The target is a tetratricopeptide repeat protein from Cyanophyceae: ISLNNLAELYCSIGRYNEAEPLFQQALELRKRLLGDNHHNVATSLNNLALLYCSTKRYSEAKLLFEEALAICERTLGIGHPNTMRVRHNFAWFLREAYR

The starting binder is a 124-residue nanobody: EVQLVESGGGVVQPGRSLRLSCAASGFTLSFSEMHWVRQAPGKGLEWIGNIYMDGSWAYNPSLKSLVTISRDDSTNTLYLQMNSLRAEDTAIYYCAKGRFFLFSSSPLERIGYWGKGTLVTVSS

In silico complex, binder last:
Amino acid sequence: ISLNNLAELYCSIGRYNEAEPLFQQALELRKRLLGDNHHNVATSLNNLALLYCSTKRYSEAKLLFEEALAICERTLGIGHPNTMRVRHNFAWFLREAYR
Amino acid sequence: EVQLVESGGGVVQPGRSLRLSCAASGFTLSFSEMHWVRQAPGKGLEWIGNIYMDGSWAYNPSLKSLVTISRDDSTNTLYLQMNSLRAEDTAIYYCAKGRFFLFSSSPLERIGYWGKGTLVTVSS
């Protein structure tokens, strides 16, 4: 079972403190295995940002979304479906931050 | 546990409209990418569309004028409105929850959990 799937499960039941280190471990592993500019690293950044939104850590989430989107745009292009998904998540985050 | 329960299916006459509902439990709809998918008898799965977390949506271009996806966050319910139904719209309609982690552009590969489906039969 991947670290991301287990972290997602913890988030779904409100156990954010247990999910965070799993997302961080997945991010670090992907950076080590794939390099800092890989689109799978961007997915891990997006997922950690979503966690930080759930725990109202908006300044930390913002930085992660920005990095994730930049990587996706550089590696996949602005029209790629995964880039669009990160953009929609970021748009959602911006509305949450202004509430 | 994640549960998705579709309802609103049944037999309808051609040309009529139908709204399907999907009651979600075990997660918050607005924190998920949600999808509708259908499967006609003897056919493969056909993606209808999705609604993103920010409330925007995307649709299968071949169905765009026939369908509308919406959600009601206060009741944790997803909807599919279908208009001007035809016999070829006869299918099992599934509500589906997107995975948190996606590496694929394919909508069907982004799905992590499926409802049981509800049958819609369009017949005179």

The site is almost entirely helical. On the target, Asn4, Asn5 and Glu8 offer polar groups, Phe23 and Leu50 offer hydrophobic surface, and a later helix presents Arg85, His88 and Trp92. The binder meets them with its three variable loops, CDR1 to CDR3. Numbering is sequential along each chain and follows no antibody scheme. All structures and binding outcomes here are computed, and none is measured. Each variant is compared with the baseline, the best design so far.

## Variant 1: D54I

Q: What happens to binding when the binder carries D54I?

A: Predicted binding deteriorates. Asp54 in CDR2 hydrogen-bonds to target His88, rests against His88, Ala91 and Trp92, and has a backbone hydrogen bond with Arg95. Isoleucine's side chain cannot hydrogen-bond, and the variant has no reliable modelled placement.

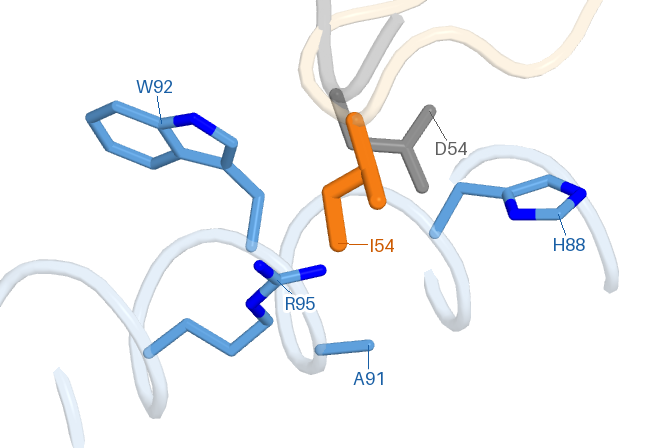
D54I near target His88, Ala91, Trp92 and Arg95, with the old side chain gray, the new one orange and target residues blue. In every panel, a dashed line is a polar contact in that particular model; the text follows the consensus of the predictions, so the two can differ.

## Variant 2: D54Q

Q: Does D54Q weaken or strengthen the association with the target?

A: It is predicted to weaken it. Glutamine can hydrogen-bond but is neutral and longer than aspartate, so polarity alone seems insufficient. Its contacts are too uncertain to describe.

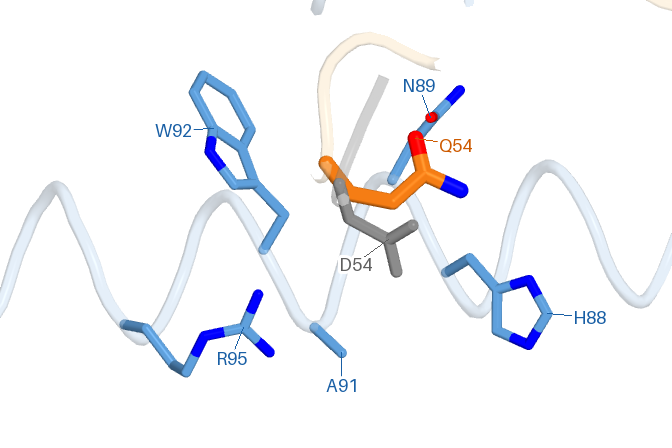
D54Q with target His88, Asn89, Trp92 and Arg95.

## Variant 3: D54E

Q: Assuming the D54E variant were built, would it beat the baseline at binding?

A: Probably not; it is expected to fall short. Glutamate keeps the charge, yet no convincing bound arrangement emerges. Its extra carbon may put the carboxylate out of position for target His88.

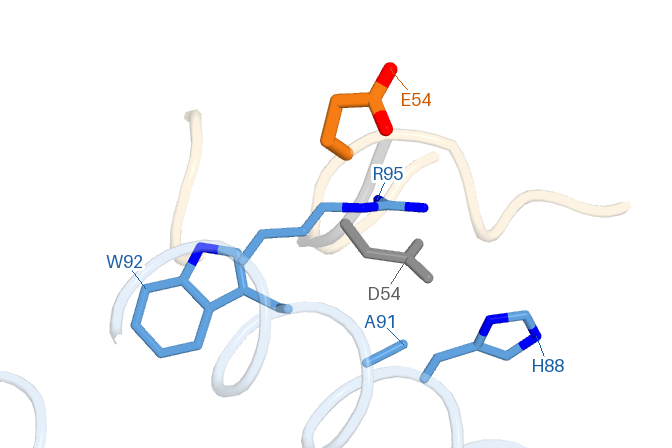
D54E laid onto the earlier design's pose, with target His88, Ala91, Trp92 and Arg95.

## Variant 4: D54W

Q: Does the D54W variant hold on to the target more tightly?

A: Seemingly not; its predicted grip loosens. Where the binder sits is again unclear. The bulky ring may fit poorly where aspartate meets target His88 and Trp92, and the starting design remains the baseline.

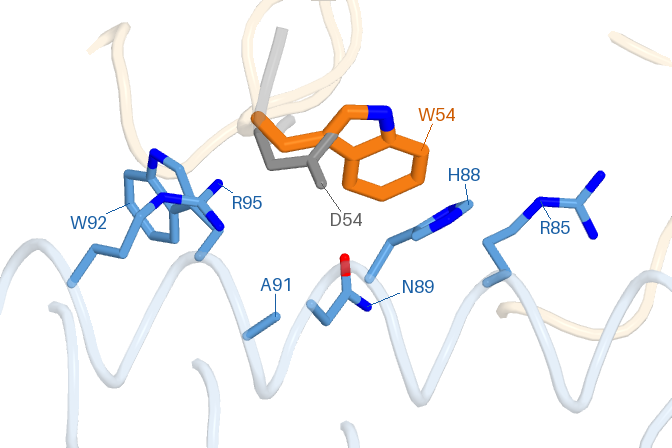
D54W among target Arg85, His88, Trp92 and Arg95.

## Variant 5: F103R

Q: What happens to binding when the binder carries F103R?

A: Predicted binding improves. Phe103 in CDR3 only grazes target Asn40, Thr43 and Asn82, whereas arginine hydrogen-bonds to Asn5 and forms a salt bridge with Glu8. These polar partners plausibly explain the gain in this design. Binder Arg99 gives up its own bond to target Asn5, and binder Leu102 gains contact with target Thr43. F103R is carried forward.

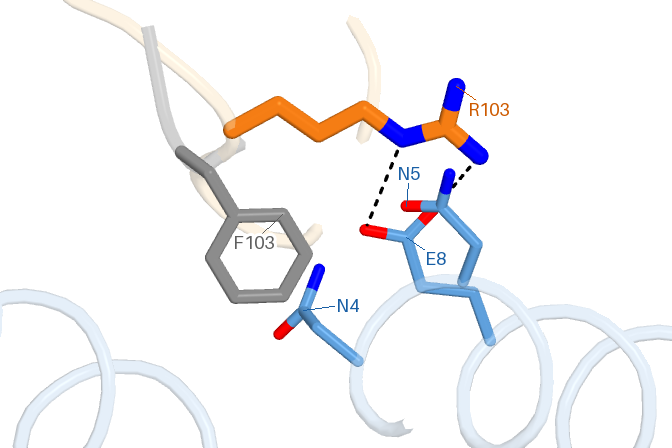
F103R with the old binder laid onto the new pose, beside target Asn4, Asn5 and Glu8.

## Variant 6: Y52H

Q: Does Y52H weaken or strengthen the association?

A: It is predicted to weaken it greatly. Tyr52 in CDR2 lies against target Met84, Arg85 and His88. The smaller, more polar histidine may cover that surface poorly, though there is no trustworthy placement to confirm this. Tyrosine stays.

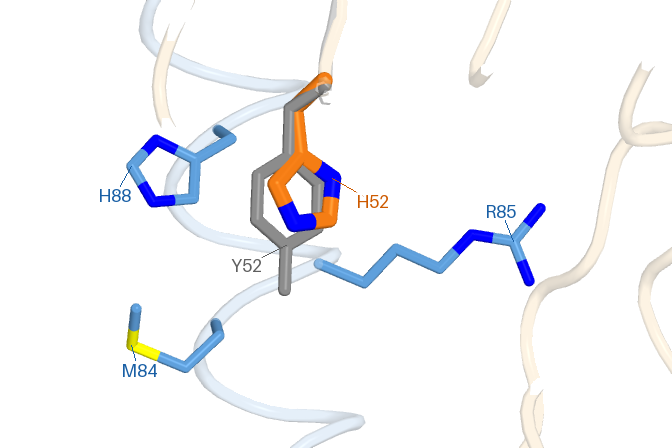
Y52H laid onto the earlier design's pose, with target Met84, Arg85 and His88.

## Variant 7: R110N

Q: If the R110N variant were built, would it be expected to beat the baseline at binding?

A: Yes, it is predicted to come out ahead. Arg110 in CDR3 sits against target Arg85, bringing like charges together. Neutral asparagine hardly reaches that residue, which presumably relieves the repulsion. Binder Phe101 also picks up contact with target Leu51. The baseline becomes F103R+R110N.

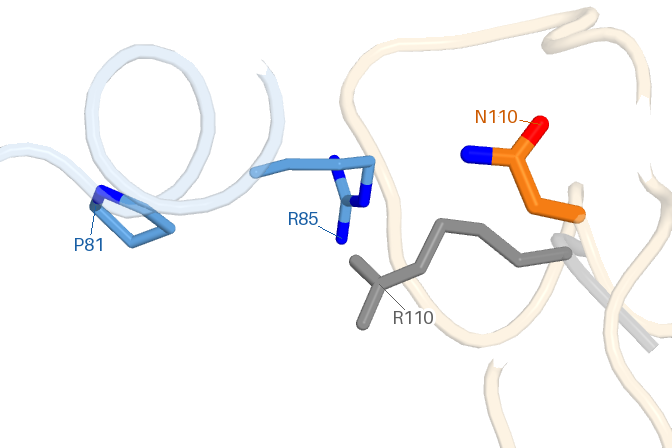
R110N beside target Pro81 and Arg85.

## Variant 8: Y52R

Q: Does the Y52R variant hold the target more tightly?

A: Seemingly not; its predicted grip loosens sharply, and its position on the target is unresolved. A positive charge near target Arg85 may hurt, but histidine also fares badly here, so losing tyrosine's broad ring is the simpler inference.

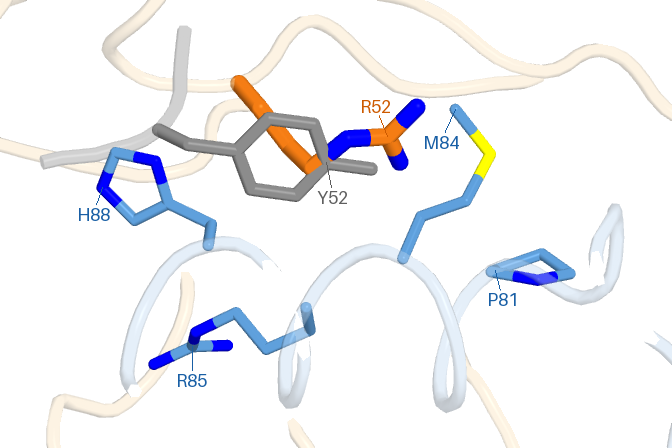
Y52R with target Pro81, Met84, Arg85 and His88.

## Variant 9: R103F

Q: What happens to binding when R103F restores the starting phenylalanine?

A: Predicted binding stays about level. Arginine's hydrogen bond and salt bridge go, but phenylalanine now lies against target Asn4, Asn5 and Glu8. Binder Arg99 regains its bond to target Asn5, and binder Arg99 and Phe100 gain backbone hydrogen bonds with target Arg85, while binder Phe101 leaves target Leu51.

The new contacts may offset the losses, suggesting that arginine's advantage depends on the rest of the loop, which now carries Asn110. The baseline keeps Arg103.

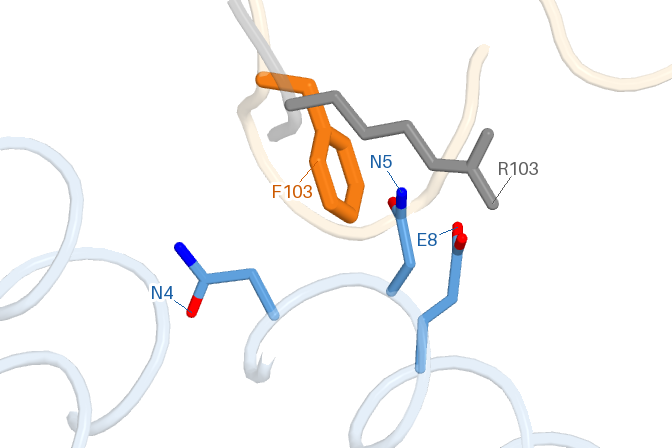
R103F beside target Asn4, Asn5 and Glu8.

## Variant 10: S56E

Q: Does S56E weaken or strengthen the association?

A: It is predicted to strengthen it. Ser56 in CDR2 touches and hydrogen-bonds to target His88, and glutamate keeps only the packing, so the local contacts do not explain the gain.

The benefit may lie in CDR3, where Arg99 and Ser104 gain backbone hydrogen bonds with target Arg85 and Asn82 respectively, and binder Pro107 meets target Pro81. Binder Phe31 and Phe101 lose their respective contacts with target Trp92 and Leu51. S56E joins the baseline.

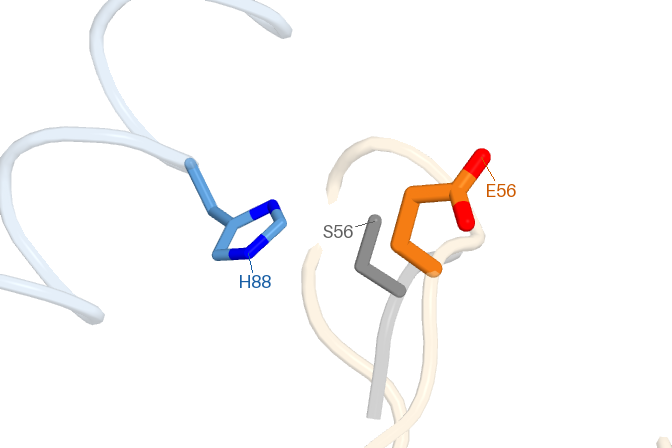
S56E next to target His88.

## Variant 11: F101V

Q: Assuming the F101V variant were built, would it outperform the baseline?

A: Probably not; it is predicted to fall short. Phe101 in CDR3 spans target Glu8, Cys11, Phe23, Asn47 and Leu50. Valine misses Cys11 and Leu50, and backbone hydrogen bonds with target Asn4 and Asn82 disappear elsewhere in the loop. Although binder Phe100 takes up target Cys11, the patch seems to need the larger side chain.

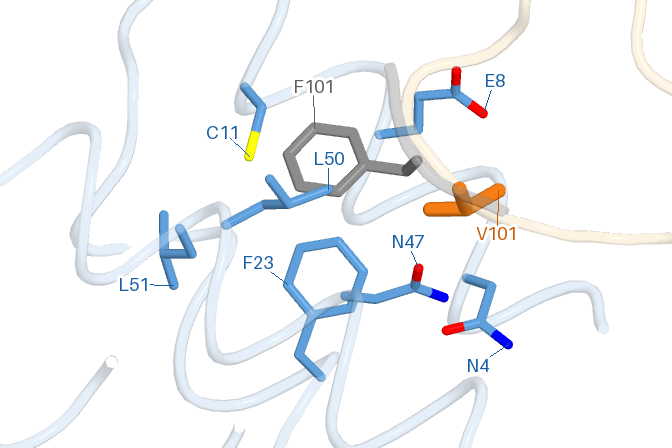
F101V among target Glu8, Cys11, Phe23, Asn47 and Leu50.

## Variant 12: R99S

Q: Does the R99S variant hold on more tightly?

A: Seemingly not; its modelled grip loosens. Serine preserves this CDR3 position's backbone hydrogen bond with target Arg85, but binder Arg103 loses its bonding and packing with target Asn5. Arg99 may therefore help indirectly, by positioning the loop.

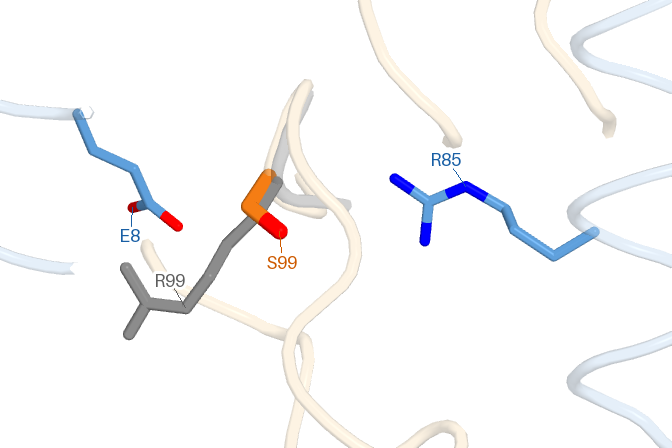
R99S with target Glu8 and Arg85.

## Variant 13: L102I

Q: What happens to binding when the binder carries L102I?

A: Predicted binding stays about level. Like leucine, isoleucine has backbone hydrogen bonds with target Asn4 and Asn47 and leans on Asn46 and Arg85. It adds target Thr43, while other CDR3 residues let go of target Pro81 and Asn82. The trade appears even, and leucine stays.

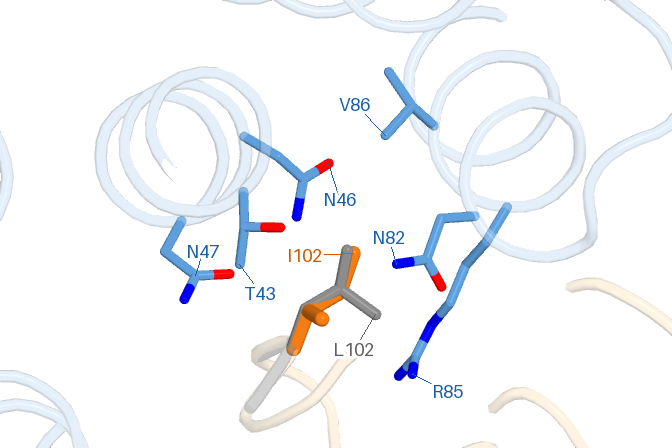
L102I among target Thr43, Asn46, Asn47 and Arg85.

## Variant 14: L102Q

Q: Does L102Q weaken or strengthen the association?

A: It is predicted to do neither. Glutamine swaps target Asn46 for Thr43 and keeps the backbone bonds with Asn4 and Asn47. Elsewhere, the binder gains contacts with target Trp92 and Leu51 and sheds some with Arg85 and Asn82. Position 102 seems to work mainly through its backbone, and the baseline is unchanged.

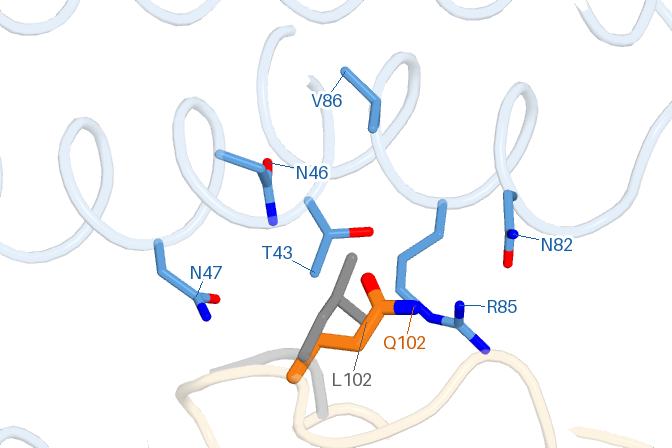
L102Q among target Thr43, Asn46, Asn47 and Arg85.

## Variant 15: E33W

Q: If the E33W variant were built, would it beat the baseline?

A: Probably not; it is expected to bind less well. Glu33 in CDR1 forms a salt bridge with target Arg85. Tryptophan touches target Met84 and Arg85 but cannot pair with the charge, a likely cause of the drop. Contacts with target Asn4 and Pro81 also lapse.

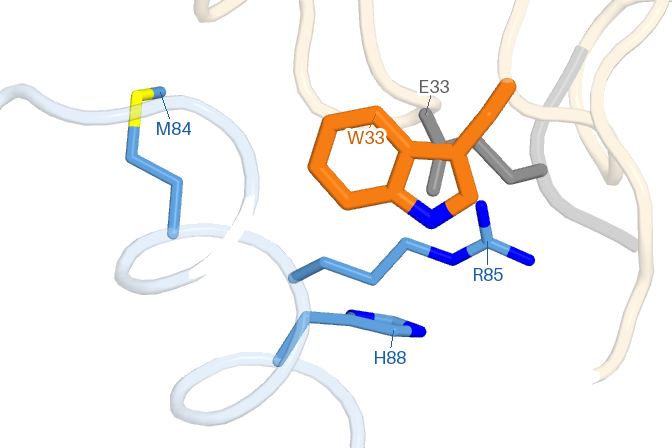
E33W beside target Met84, Arg85 and His88.

## Variant 16: D54S

Q: Does the D54S variant hold the target more tightly?

A: Seemingly not; its predicted grip is far looser. Serine still hydrogen-bonds to target His88 but lacks aspartate's packing against His88, Ala91 and Trp92 and its backbone bond with Arg95. CDR3 also releases target Pro81 and Asn82. The His88 bond alone appears insufficient.

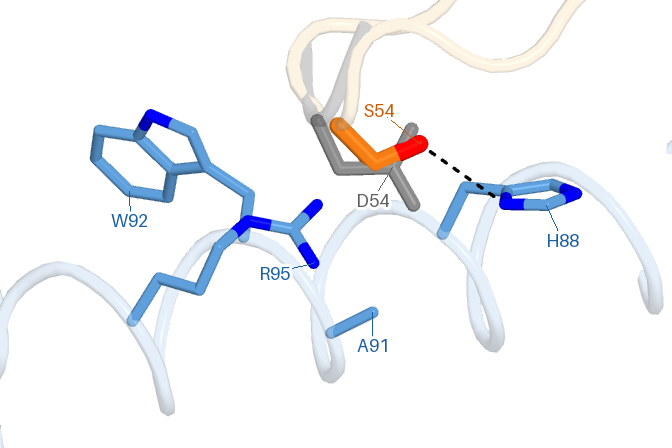
D54S with target His88, Ala91, Trp92 and Arg95.

## Variant 17: D54I

Q: What happens to binding when D54I is made on the current baseline?

A: Predicted binding deteriorates. Isoleucine keeps no consistent contact with the target, and its binder neighbours Met53 and Glu56 come away from target Trp92 and His88. New contacts elsewhere, with target His39, Thr43 and Pro81, apparently fail to compensate. Aspartate stays.

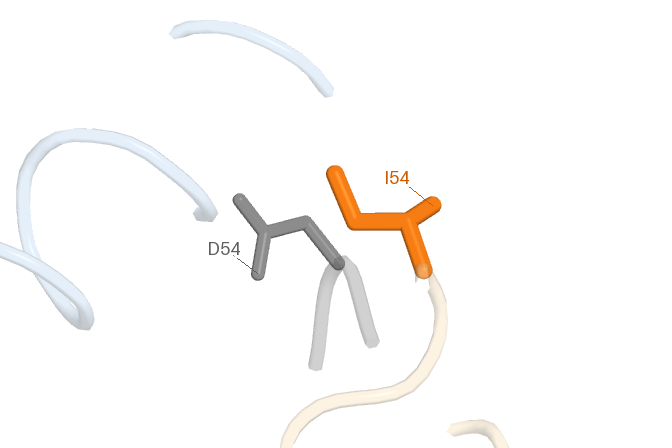
D54I with the old binder laid onto the new pose and no target residue near enough to draw.

## The best design and what the target favors

The best design carries S56E+F103R+R110N. It is predicted to bind far better than the start, with moderate confidence in the modelled interface.

Its sequence is: EVQLVESGGGVVQPGRSLRLSCAASGFTLSFSEMHWVRQAPGKGLEWIGNIYMDGEWAYNPSLKSLVTISRDDSTNTLYLQMNSLRAEDTAIYYCAKGRFFLRSSSPLENIGYWGKGTLVTVSS

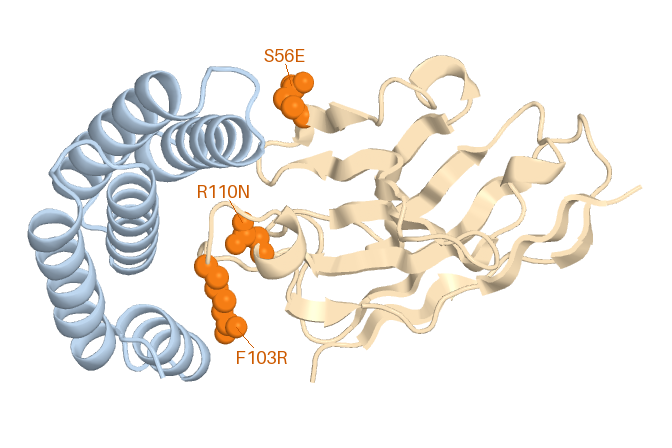
The whole final complex, with the target pale blue, the binder pale orange and the S56E+F103R+R110N side chains as orange spheres.

In CDR2, the predictions favor a broad aromatic tyrosine at 52 and a short, acidic aspartate at 54, set against the target helix that bears His88. Every replacement tried at either position does worse. Glutamate is preferred to serine at 56, for reasons that remain unclear.

In CDR3, they favor a large hydrophobic ring at 101 for the patch around target Phe23 and Leu50, and arginine over serine at 99. Binder position 102 accepts leucine, isoleucine or glutamine, all of which keep its backbone bonds. Arginine at 103 suits target Asn5 and Glu8, although phenylalanine does about as well once the binder has Asn110.

Around target Arg85, the predictions favor an acidic partner at binder position 33 and neutral asparagine at 110. They argue against a positive charge at 110, against shrinking the side chain at 101, and against giving up the close fit of binder Tyr52 and Asp54.